# Reading an antibody interface on a streptococcal AMP-binding protein

Target, an AMP-binding protein from Streptococcus dysgalactiae (possibly a single domain): MAIDVTSLYNRRRDNRWDRVSVGDFLERVTYSYPNKEAIVAYEGAYAYQDFARLTYQEAENAANQFANSLLATGLERGDRVLLYCDNSSEAMIAKLGIAKAGLVVVPVNTMVALDVTAHIIELTEPKFVLADAEHVSTISGLLNEKGIEINVVIPLVEKFQMIVKILRLF

Starting antibody Fv: VH: EVQLVQSGAEVKKPGESLKISCRGSGYTFTSYPIGWVRQMPGKGLEWMGIIIPSKGETRYSPSFQGQVTISADKSINTAYLQWSSLKASDTAMYYCARTQLGSVIAGNLEEYWGQGTLVTVSS VL: DIQMTQSPSSLSASVGDRVTITCRASQSIGLGLNWYQQKPGKTPKLLIYAAFFQASGVPSRFSGSGSGTDFTLTISSLQPEDFATYYCQQRYRKPRYSFGQGTKVEIK

Predicted complex (target, then binder):
Amino acid sequence: MAIDVTSLYNRRRDNRWDRVSVGDFLERVTYSYPNKEAIVAYEGAYAYQDFARLTYQEAENAANQFANSLLATGLERGDRVLLYCDNSSEAMIAKLGIAKAGLVVVPVNTMVALDVTAHIIELTEPKFVLADAEHVSTISGLLNEKGIEINVVIPLVEKFQMIVKILRLF
Amino acid sequence: EVQLVQSGAEVKKPGESLKISCRGSGYTFTSYPIGWVRQMPGKGLEWMGIIIPSKGETRYSPSFQGQVTISADKSINTAYLQWSSLKASDTAMYYCARTQLGSVIAGNLEEYWGQGTLVTVSS
Amino acid sequence: DIQMTQSPSSLSASVGDRVTITCRASQSIGLGLNWYQQKPGKTPKLLIYAAFFQASGVPSRFSGSGSGTDFTLTISSLQPEDFATYYCQQRYRKPRYSFGQGTKVEIK
Repeated sequence: MAIDVTSLYNRRRDNRWDRVSVGDFLERVTYSYPNKEAIVAYEGAYAYQDFARLTYQEAENAANQFANSLLATGLERGDRVLLYCDNSSEAMIAKLGIAKAGLVVVPVNTMVALDVTAHIIELTEPKFVLADAEHVSTISGLLNEKGIEINVVIPLVEKFQMIVKILRLF
Repeated sequence: EVQLVQSGAEVKKPGESLKISCRGSGYTFTSYPIGWVRQMPGKGLEWMGIIIPSKGETRYSPSFQGQVTISADKSINTAYLQWSSLKASDTAMYYCARTQLGSVIAGNLEEYWGQGTLVTVSS
Repeated sequence: DIQMTQSPSSLSASVGDRVTITCRASQSIGLGLNWYQQKPGKTPKLLIYAAFFQASGVPSRFSGSGSGTDFTLTISSLQPEDFATYYCQQRYRKPRYSFGQGTKVEIK
């Protein structure tokens, strides 16, 4: 199927070139090459086997599903989502989904000192926290100690589909 | 083992002051908030407020703002609930609870409650 | 302020019955709902947190469901020791931590 480049660039009236988002770019590449592999991860860099190798179409679908679930929670454009995870395919899809939802990802490396992590949280005032399951107790303890009330703390669980279902139930 | 031990029952007259306590043990006191809950005789549970011991910061339910004082002394792992002038309507069971902040926490959430302190205010 | 309304206020049921208790929030609270059990003369006990998750040591017959504004606690097969008052508590919207008025479950 031929790509209608004019259709893709009709956003210029609304968005100009200097405002093309990562989500818009992924959408354009996926339209052209849906079956080409986009994300290939080492063992240990994904929780689910389905996320070991993702085509552009699979990554696009997962990111859109995650974005739609975030929008269903009532988060508003520009709200911050803290991502407290090691690198993984699931974390990449979460970053893409957050961006596609018009939200701001605040990625924090789990190796960073807890007092620095607390400072980032206080500065950015995130509405949601997504954390790898093994780090949930650490981030929750930090929030309790610092008196920081976050509406939602959700594990980025081994099954990506469960996160999407939980988010949609908001 | 995690325990919250509350001070003993109190019988008071209207207008008197009172301070009841909740001592935590078996965990790091400053790592968890402590909430206070009122239960009037034959009635339901009412959230009064919560304290973050590490900061000494207290947050009150609107119904209890200005009616009670919640405080903590982290040097002795103790939270307090106090009245400057008791009313007969303050007659109730008062519970303290170690909980977590916010709405959603994954993992094995455990919440620990004190045994309760019965406060009776009568002429 | 958010209103938490439980239904029914009380019920009577036989051992073995499936019991359903509902809790309605005046505004969406997402999954920010806990369920508590309080037996007569005893301290409250956390049963369910985040609408779905059983607290430690809670029998499998207790389950939670719902999201947003409408939530349900289900006891799949009522036991004699389940005679108690059950409370929902919201933890999502400020002012947080408010309880529903309670549902008293009586065993026939």

The site runs from a helix ending in Asn144, Glu145 and Lys146, through the Gly147–Asn151 loop, into the Val152–Pro155 strand. VH CDR-H3 lies along it, CDR-H2 meets the helix end and loop, and VL reaches the loop and the target's C-terminus.

Every structure and verdict here comes from computation, with no affinity actually measured. Numbering is sequential along each chain. Antibody residues are tagged VH or VL, and untagged residues are the target's. Each trial is compared with the reference, the best design so far, initially the starting Fv.

## Trial 1

The changes are VH p.Arg59Phe, p.Leu101Glu and p.Ser103Gly. In the reference, VH Arg59 pairs with Glu149 and hydrogen-bonds to the Gly147 backbone. VH Leu101 rests against Asn144, Gly147 and Glu149, while VH Ser103 bonds to the Asn151 backbone.

The modelled interaction gets far weaker, with no reliable pose. Removing a positive charge and adding a negative one near Glu149 is plausibly costly.

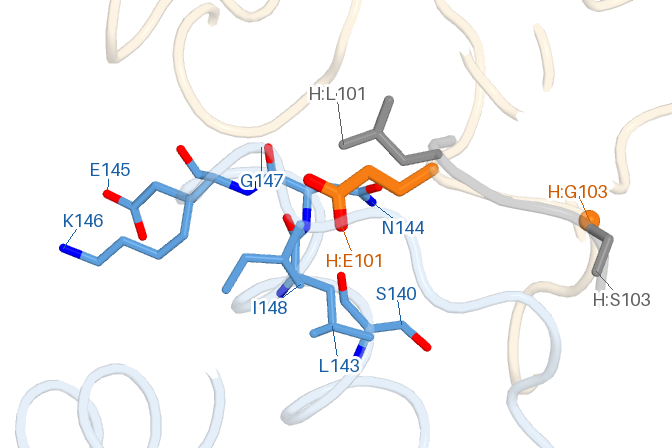
VH p.Leu101Glu and p.Ser103Gly overlaid on the earlier pose near Asn144 and Gly147, with old side chains gray, new ones orange and target residues blue. In every panel, a dashed line is a polar contact in that particular model; the text goes by what most predictions agree on, which may be fewer bonds.

## Trial 2

VH p.Leu101Tyr replaces the leucine lying on the loop. VL p.Arg96Gln replaces an arginine that forms a salt bridge with Glu149 and a hydrogen bond with Asn151.

This is a much poorer predicted binder, and its placement is uncertain. The bulky ring, the lost charge pair or both could be responsible.

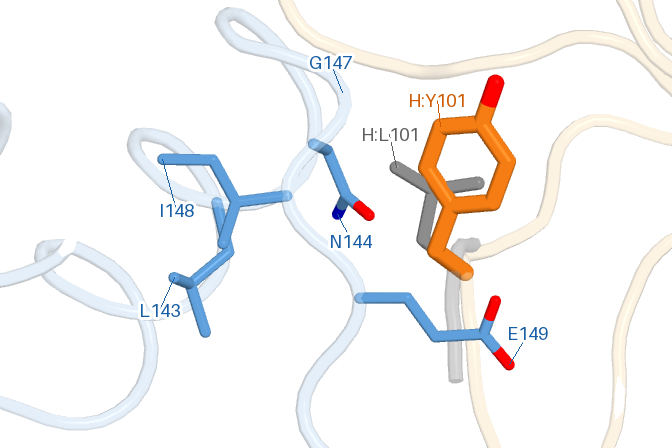
VH p.Leu101Tyr beside Asn144, Gly147 and Glu149.

## Trial 3

VH p.Tyr32Ile, VH p.Leu101Thr and VL p.Tyr92Thr come together. The original residues respectively graze Asn144, cover the helix-to-loop junction and lean on Asn151.

Predicted binding falls sharply, leaving no trustworthy pose. All three side chains shrink, so lost packing is a reasonable guess.

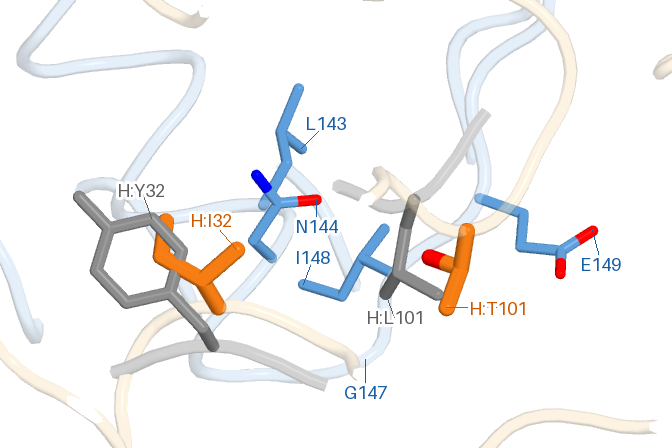
VH p.Leu101Thr and p.Tyr32Ile near Asn144 and Gly147.

## Trial 4

Here we have VH p.Ser31Gln, VH p.Val104Leu and VL p.Gly30Pro. VH Ser31 skims the helix and VL Gly30 brushes Phe170. VH Val104 touches Val152 and makes a backbone hydrogen bond with Val153.

The modelled interaction gets weaker. VH Gln31 stays peripheral and VL Pro30 meets Thr73, but VH Leu104 keeps only the Val152 contact. Some packing on Asn144, Glu149 and Phe170 also goes. Leucine favors an extended backbone less than valine does, which may explain the lost bond to the strand.

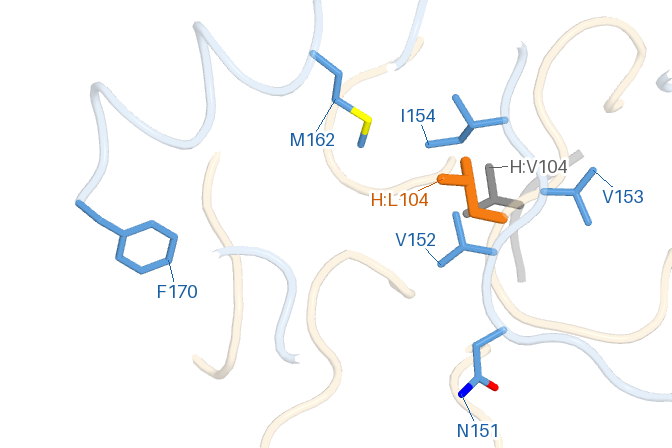
VH p.Val104Leu next to Val152 and Val153.

## Trial 5

VH takes p.Gln100His, p.Leu101Arg and p.Ile105His. Beforehand, VH Gln100 just reaches Ser140 and Asn144, VH Leu101 covers the loop, and VH Ile105 sits against Val153.

The result is a far poorer predicted binder with no dependable pose. Two hydrophobic contacts become polar at once, which probably outweighs any attraction between arginine and Glu149.

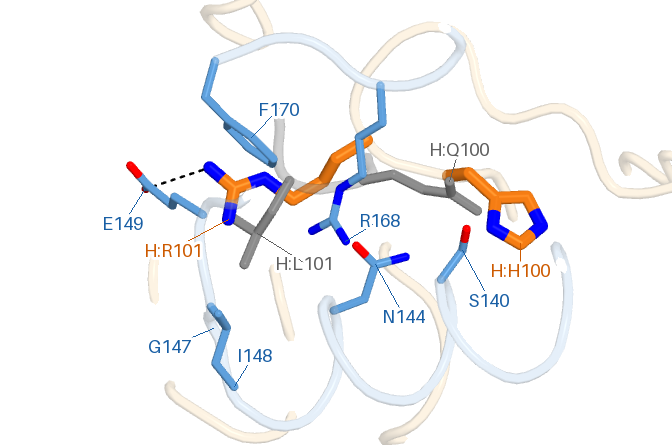
VH p.Leu101Arg and p.Gln100His with Ser140, Asn144 and Glu149.

## Trial 6

This trial combines VH p.Gly102Ala, VH p.Ser103Met and VL p.Leu31Ile. VH Gly102 has marginal contact with Glu149 and Ile150, VH Ser103 bonds to Asn151, and VL Leu31 rests on Phe170.

The modelled interaction gets stronger, and all three changes pass into the new reference. The pose shifts: VH Ala102 packs against Ile150, VH Met103 makes backbone hydrogen bonds with Asn151 and Val153, and VH Ile105 takes over the Val153 bond from VH Val104. VL Ile31 now touches Thr73 and bonds to its backbone. CDR-H3 seems to pair with the target like an extra β-strand, though no single change can claim the gain.

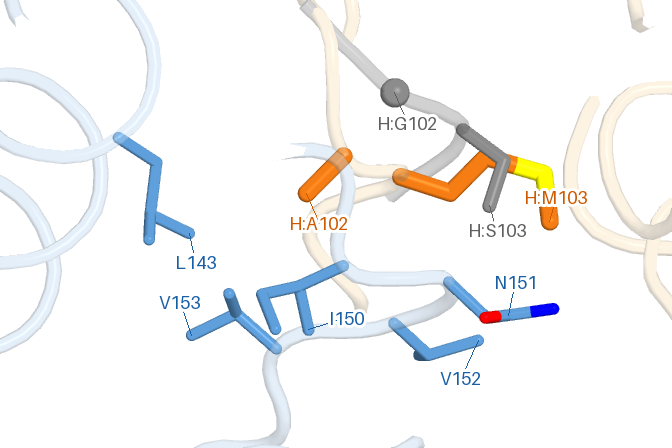
VH p.Ser103Met and p.Gly102Ala along Ile150, Asn151 and Val153.

## Trial 7

Next come VH p.Ile105Val, VL p.Gly30Ile and VL p.Gly32Ser. VH Ile105 contacts Val152, Ile154 and Met162. VL Gly30 lightly touches Thr73 and Gly74, and VL Gly32 has no lasting contact.

This is a better predicted binder and becomes the reference. VH Val105 keeps the Val153 backbone bond while packing on Ile154, Pro155 and Lys159. VL Ile30 covers Gly74, Leu75, Phe128 and Asn151, and VL Ser32 bonds to Asn151. VH Gln100 gains a bond to Ser140, although VL Ile31 loses its bond to Thr73. Giving two glycine positions side chains likely fills unused space, partly over a hydrophobic patch.

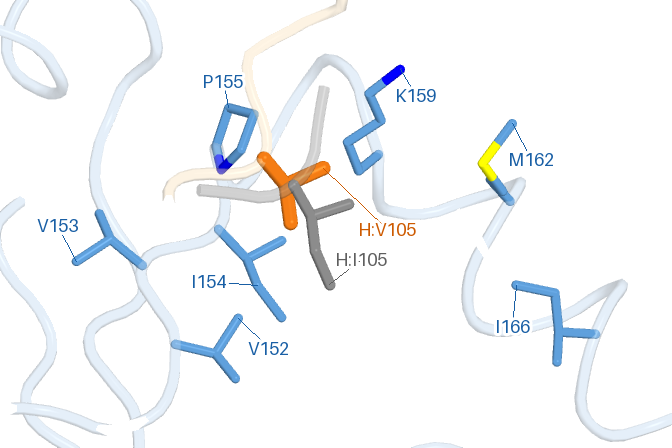
VH p.Ile105Val near Val153, Ile154 and Pro155.

## Trial 8

VL receives p.Ser28Asp, p.Ile30Val and p.Phe52Met. VL Ser28 grazes Gly74, VL Ile30 covers the Leu75–Phe128 patch, and VL Phe52 lies on Ile166 and Phe170.

The modelled interaction weakens greatly. VL Val30 and VL Met52 retain most of the packing, but VL Asp28 sits near Glu76, making repulsion the leading suspect. The bond from VH Gln100 to Ser140 also disappears.

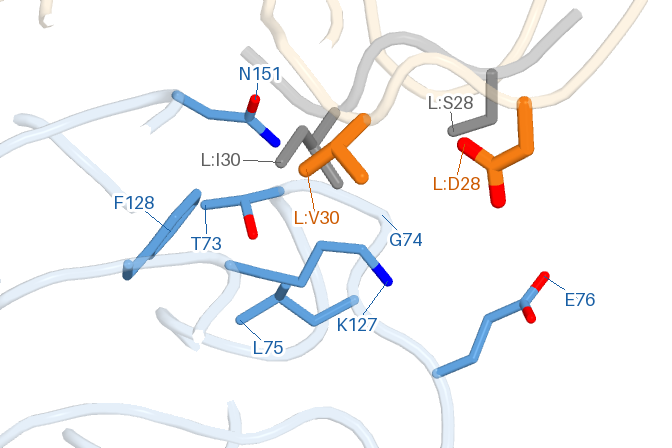
VL p.Ile30Val and p.Ser28Asp beside Leu75, Glu76 and Phe128.

## Trial 9

The set is VH p.Arg59Tyr, VL p.Ile31Leu and VL p.Ser32Tyr. VH Arg59 holds Gly147 and Glu149, VL Ile31 packs on Thr73, Phe128 and Val152, and VL Ser32 bonds to Asn151.

A much poorer predicted binder results. VL Leu31 keeps the same partners, and VL Tyr32 adds packing and bonds to the Lys127 and Ile150 backbones. However, VH Tyr59 makes no persistent contact, and VH Ala102 leaves Ile150. The added contacts apparently cannot repay these losses, which include the salt bridge.

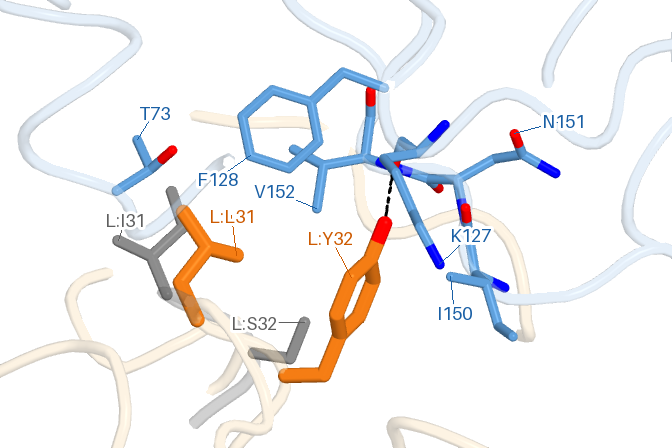
VL p.Ile31Leu and p.Ser32Tyr with Phe128, Asn151 and Val152.

## Trial 10

VH p.Ser54Tyr joins VL p.Ser28Gly and p.Tyr92Ser. VH Ser54 bonds to the Glu145 backbone, VL Ser28 skims Gly74, and VL Tyr92 leans on Asn151.

Predicted binding is essentially unchanged, so the reference stays. VH Tyr54 trades the hydrogen bond for packing on Glu145, VL Gly28 loses contact, and VL Ser92 only brushes Asn151. These positions look tolerant, unless gains and losses cancel.

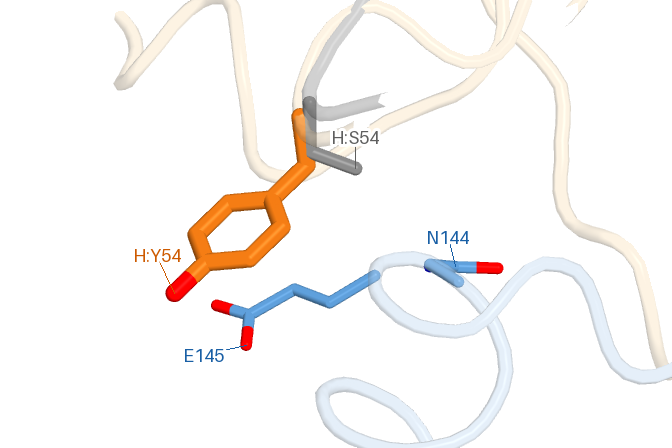
VH p.Ser54Tyr beside Asn144 and Glu145.

## Trial 11

Now take VH p.Ala102Gly, VH p.Met103Tyr and VL p.Ile31Leu. VH Ala102 touches Ile150, VH Met103 pairs with the Asn151 and Val153 backbones, and VL Ile31 contacts Thr73, Phe128 and Val152.

The modelled interaction becomes much weaker. VH Gly102 hardly reaches Ile150, VH Tyr103 keeps only the Val153 bond, and VL Leu31 exchanges Phe128 for Phe170. Two changes undo parts of trial 6, supporting the idea that its arrangement matters.

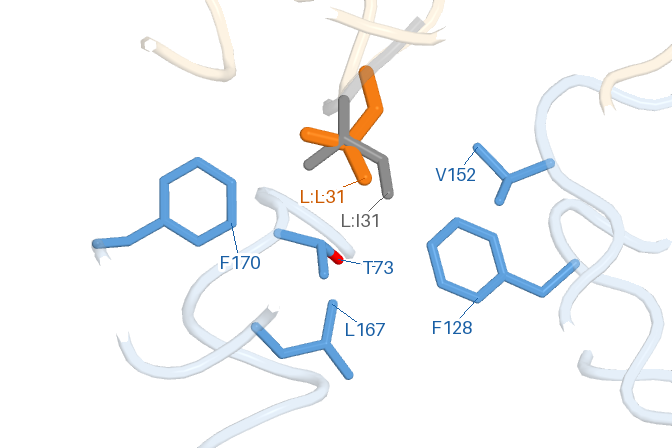
VL p.Ile31Leu among Thr73, Phe128, Val152 and Phe170.

## Trial 12

The changes are VH p.Lys55Pro, VL p.Ser32Asn and VL p.Tyr92Arg. VH Lys55 touches Lys146 and bonds to its backbone, while both VL residues contact Asn151.

This variant is a far poorer predicted binder and cannot be placed with confidence. Proline may distort CDR-H2, or the VL changes may disturb the fit around Asn151.

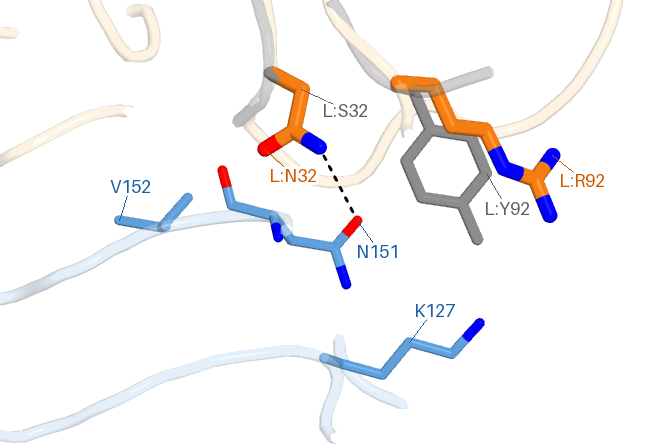
VL p.Tyr92Arg and p.Ser32Asn near Lys127 and Asn151.

## Trial 13

VH p.Ile52Gln and p.Arg59Lys alter two residues that pack on Gly147. The arginine also bonds to its backbone and pairs with Glu149.

Modelled binding drops steeply. VH Lys59 preserves the salt bridge, but neither new residue holds Gly147, and neighboring contacts with Asn144 and Glu145 vanish. Charge alone seems insufficient: glycine leaves the backbone exposed, suiting isoleucine's close packing and arginine's multiple hydrogen-bond donors.

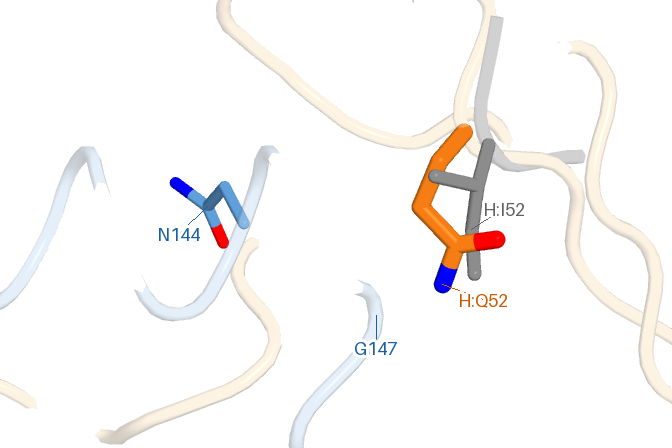
VH p.Ile52Gln beside Asn144 and Gly147.

## Trial 14

This trial brings VH p.Ile52Arg, VH p.Leu101Trp and VL p.Ile31Ser. The old residues respectively cover Gly147, the Gly147–Glu149 stretch, and Thr73, Phe128 and Val152.

The predicted interaction is far weaker, with no convincing pose. Crowding at the loop and lost hydrophobic contact in VL are both plausible. Five different replacements of VH Leu101 have now fared this way, always alongside other changes.

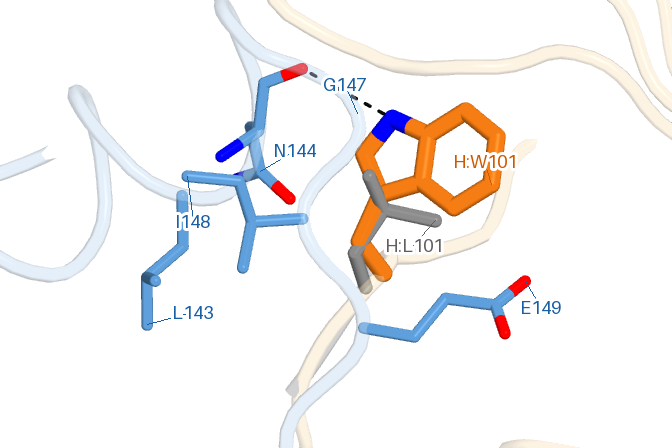
VH p.Leu101Trp near Gly147, Ile148 and Glu149.

## Trial 15

VH p.Gln100Asn shortens a side chain bonded to Ser140. VL p.Pro95Ala replaces a proline with no sustained target contact.

The modelled interaction strengthens, and both changes enter the reference. VH Asn100 bonds to Ser140 and Asn144. VL Ala95 merely grazes Glu149, but VL Arg93 gains packing on Lys127, and VL Lys94 gains a salt bridge with Glu125 and a backbone bond to Glu149. The shorter amide may fit the helix better, while removing proline may let CDR-L3 settle closer.

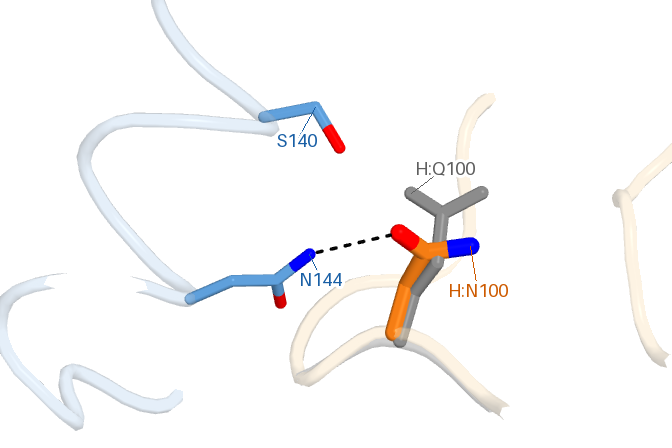
VH p.Gln100Asn with Ser140 and Asn144.

## Trial 16

VH p.Ala102Thr is paired with VL p.Arg93Asp. VH Ala102 touches Ile150. VL Arg93 spans Glu125, Lys127 and Glu149–Asn151, hydrogen-bonding to Glu149 and Asn151.

The outcome is a much poorer predicted binder. VH Thr102 adds contacts, including bonds to the Ile150 and Asn151 backbones, but VL Asp93 disengages. The Glu125 salt bridge and Ser140 bond also go. Reversing a charge between two glutamates is the likelier cause.

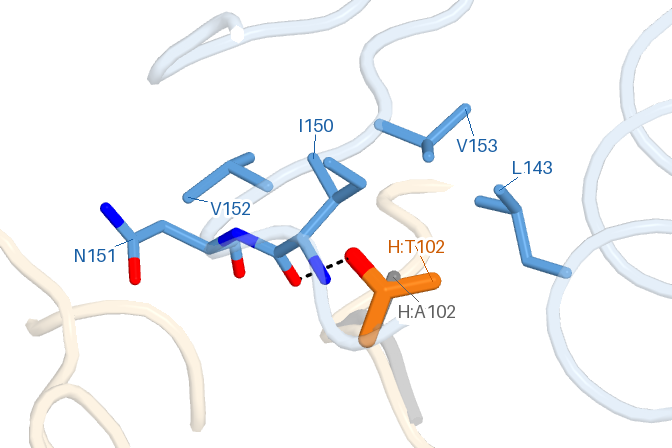
VH p.Ala102Thr near Leu143, Ile150 and Asn151.

## What this target wants

The best design comes from trial 15 and includes the changes from trials 6 and 7. It is a far better predicted binder than the start, with a confidently modelled interface.

Final Fv: VH: EVQLVQSGAEVKKPGESLKISCRGSGYTFTSYPIGWVRQMPGKGLEWMGIIIPSKGETRYSPSFQGQVTISADKSINTAYLQWSSLKASDTAMYYCARTNLAMVVAGNLEEYWGQGTLVTVSS VL: DIQMTQSPSSLSASVGDRVTITCRASQSIIISLNWYQQKPGKTPKLLIYAAFFQASGVPSRFSGSGSGTDFTLTISSLQPEDFATYYCQQRYRKARYSFGQGTKVEIK

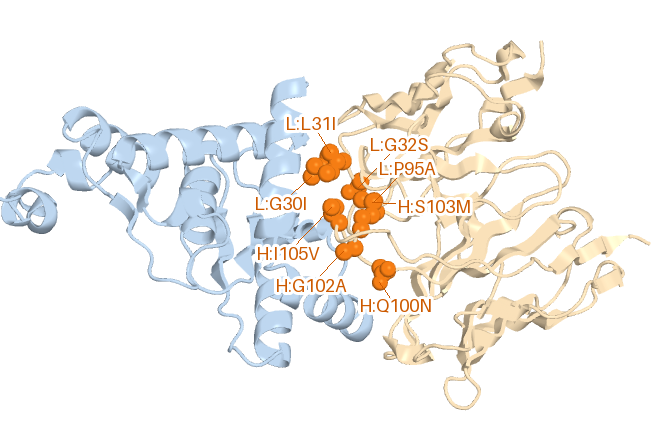
The final complex, with the target pale blue, the binder pale orange and side chains that differ from the start as orange spheres.

Since changes were always grouped, individual preferences are inferences. The predictions favor a CDR-H3 that follows the target's backbone: a short amide at VH 100 for Ser140 and Asn144, leucine at VH 101 over the loop, alanine at VH 102 against Ile150, and VH Met103 and Val105 pairing with the strand.

On one side, they favor VH Ile52 and Arg59 holding Gly147 and Glu149. On the other, they favor branched hydrophobic residues, VL Ile30 and Ile31, over Thr73, Leu75, Phe128 and Val152, with a small polar VL Ser32 at Asn151. In CDR-L3, positive VL Arg93 and Lys94 suit Glu125 and Glu149, with alanine replacing proline at VL 95.

The predictions argue against acidic residues near Glu76, Glu125 or Glu149, against replacing VH Leu101 or Arg59, and against gaining local contacts at the cost of established ones.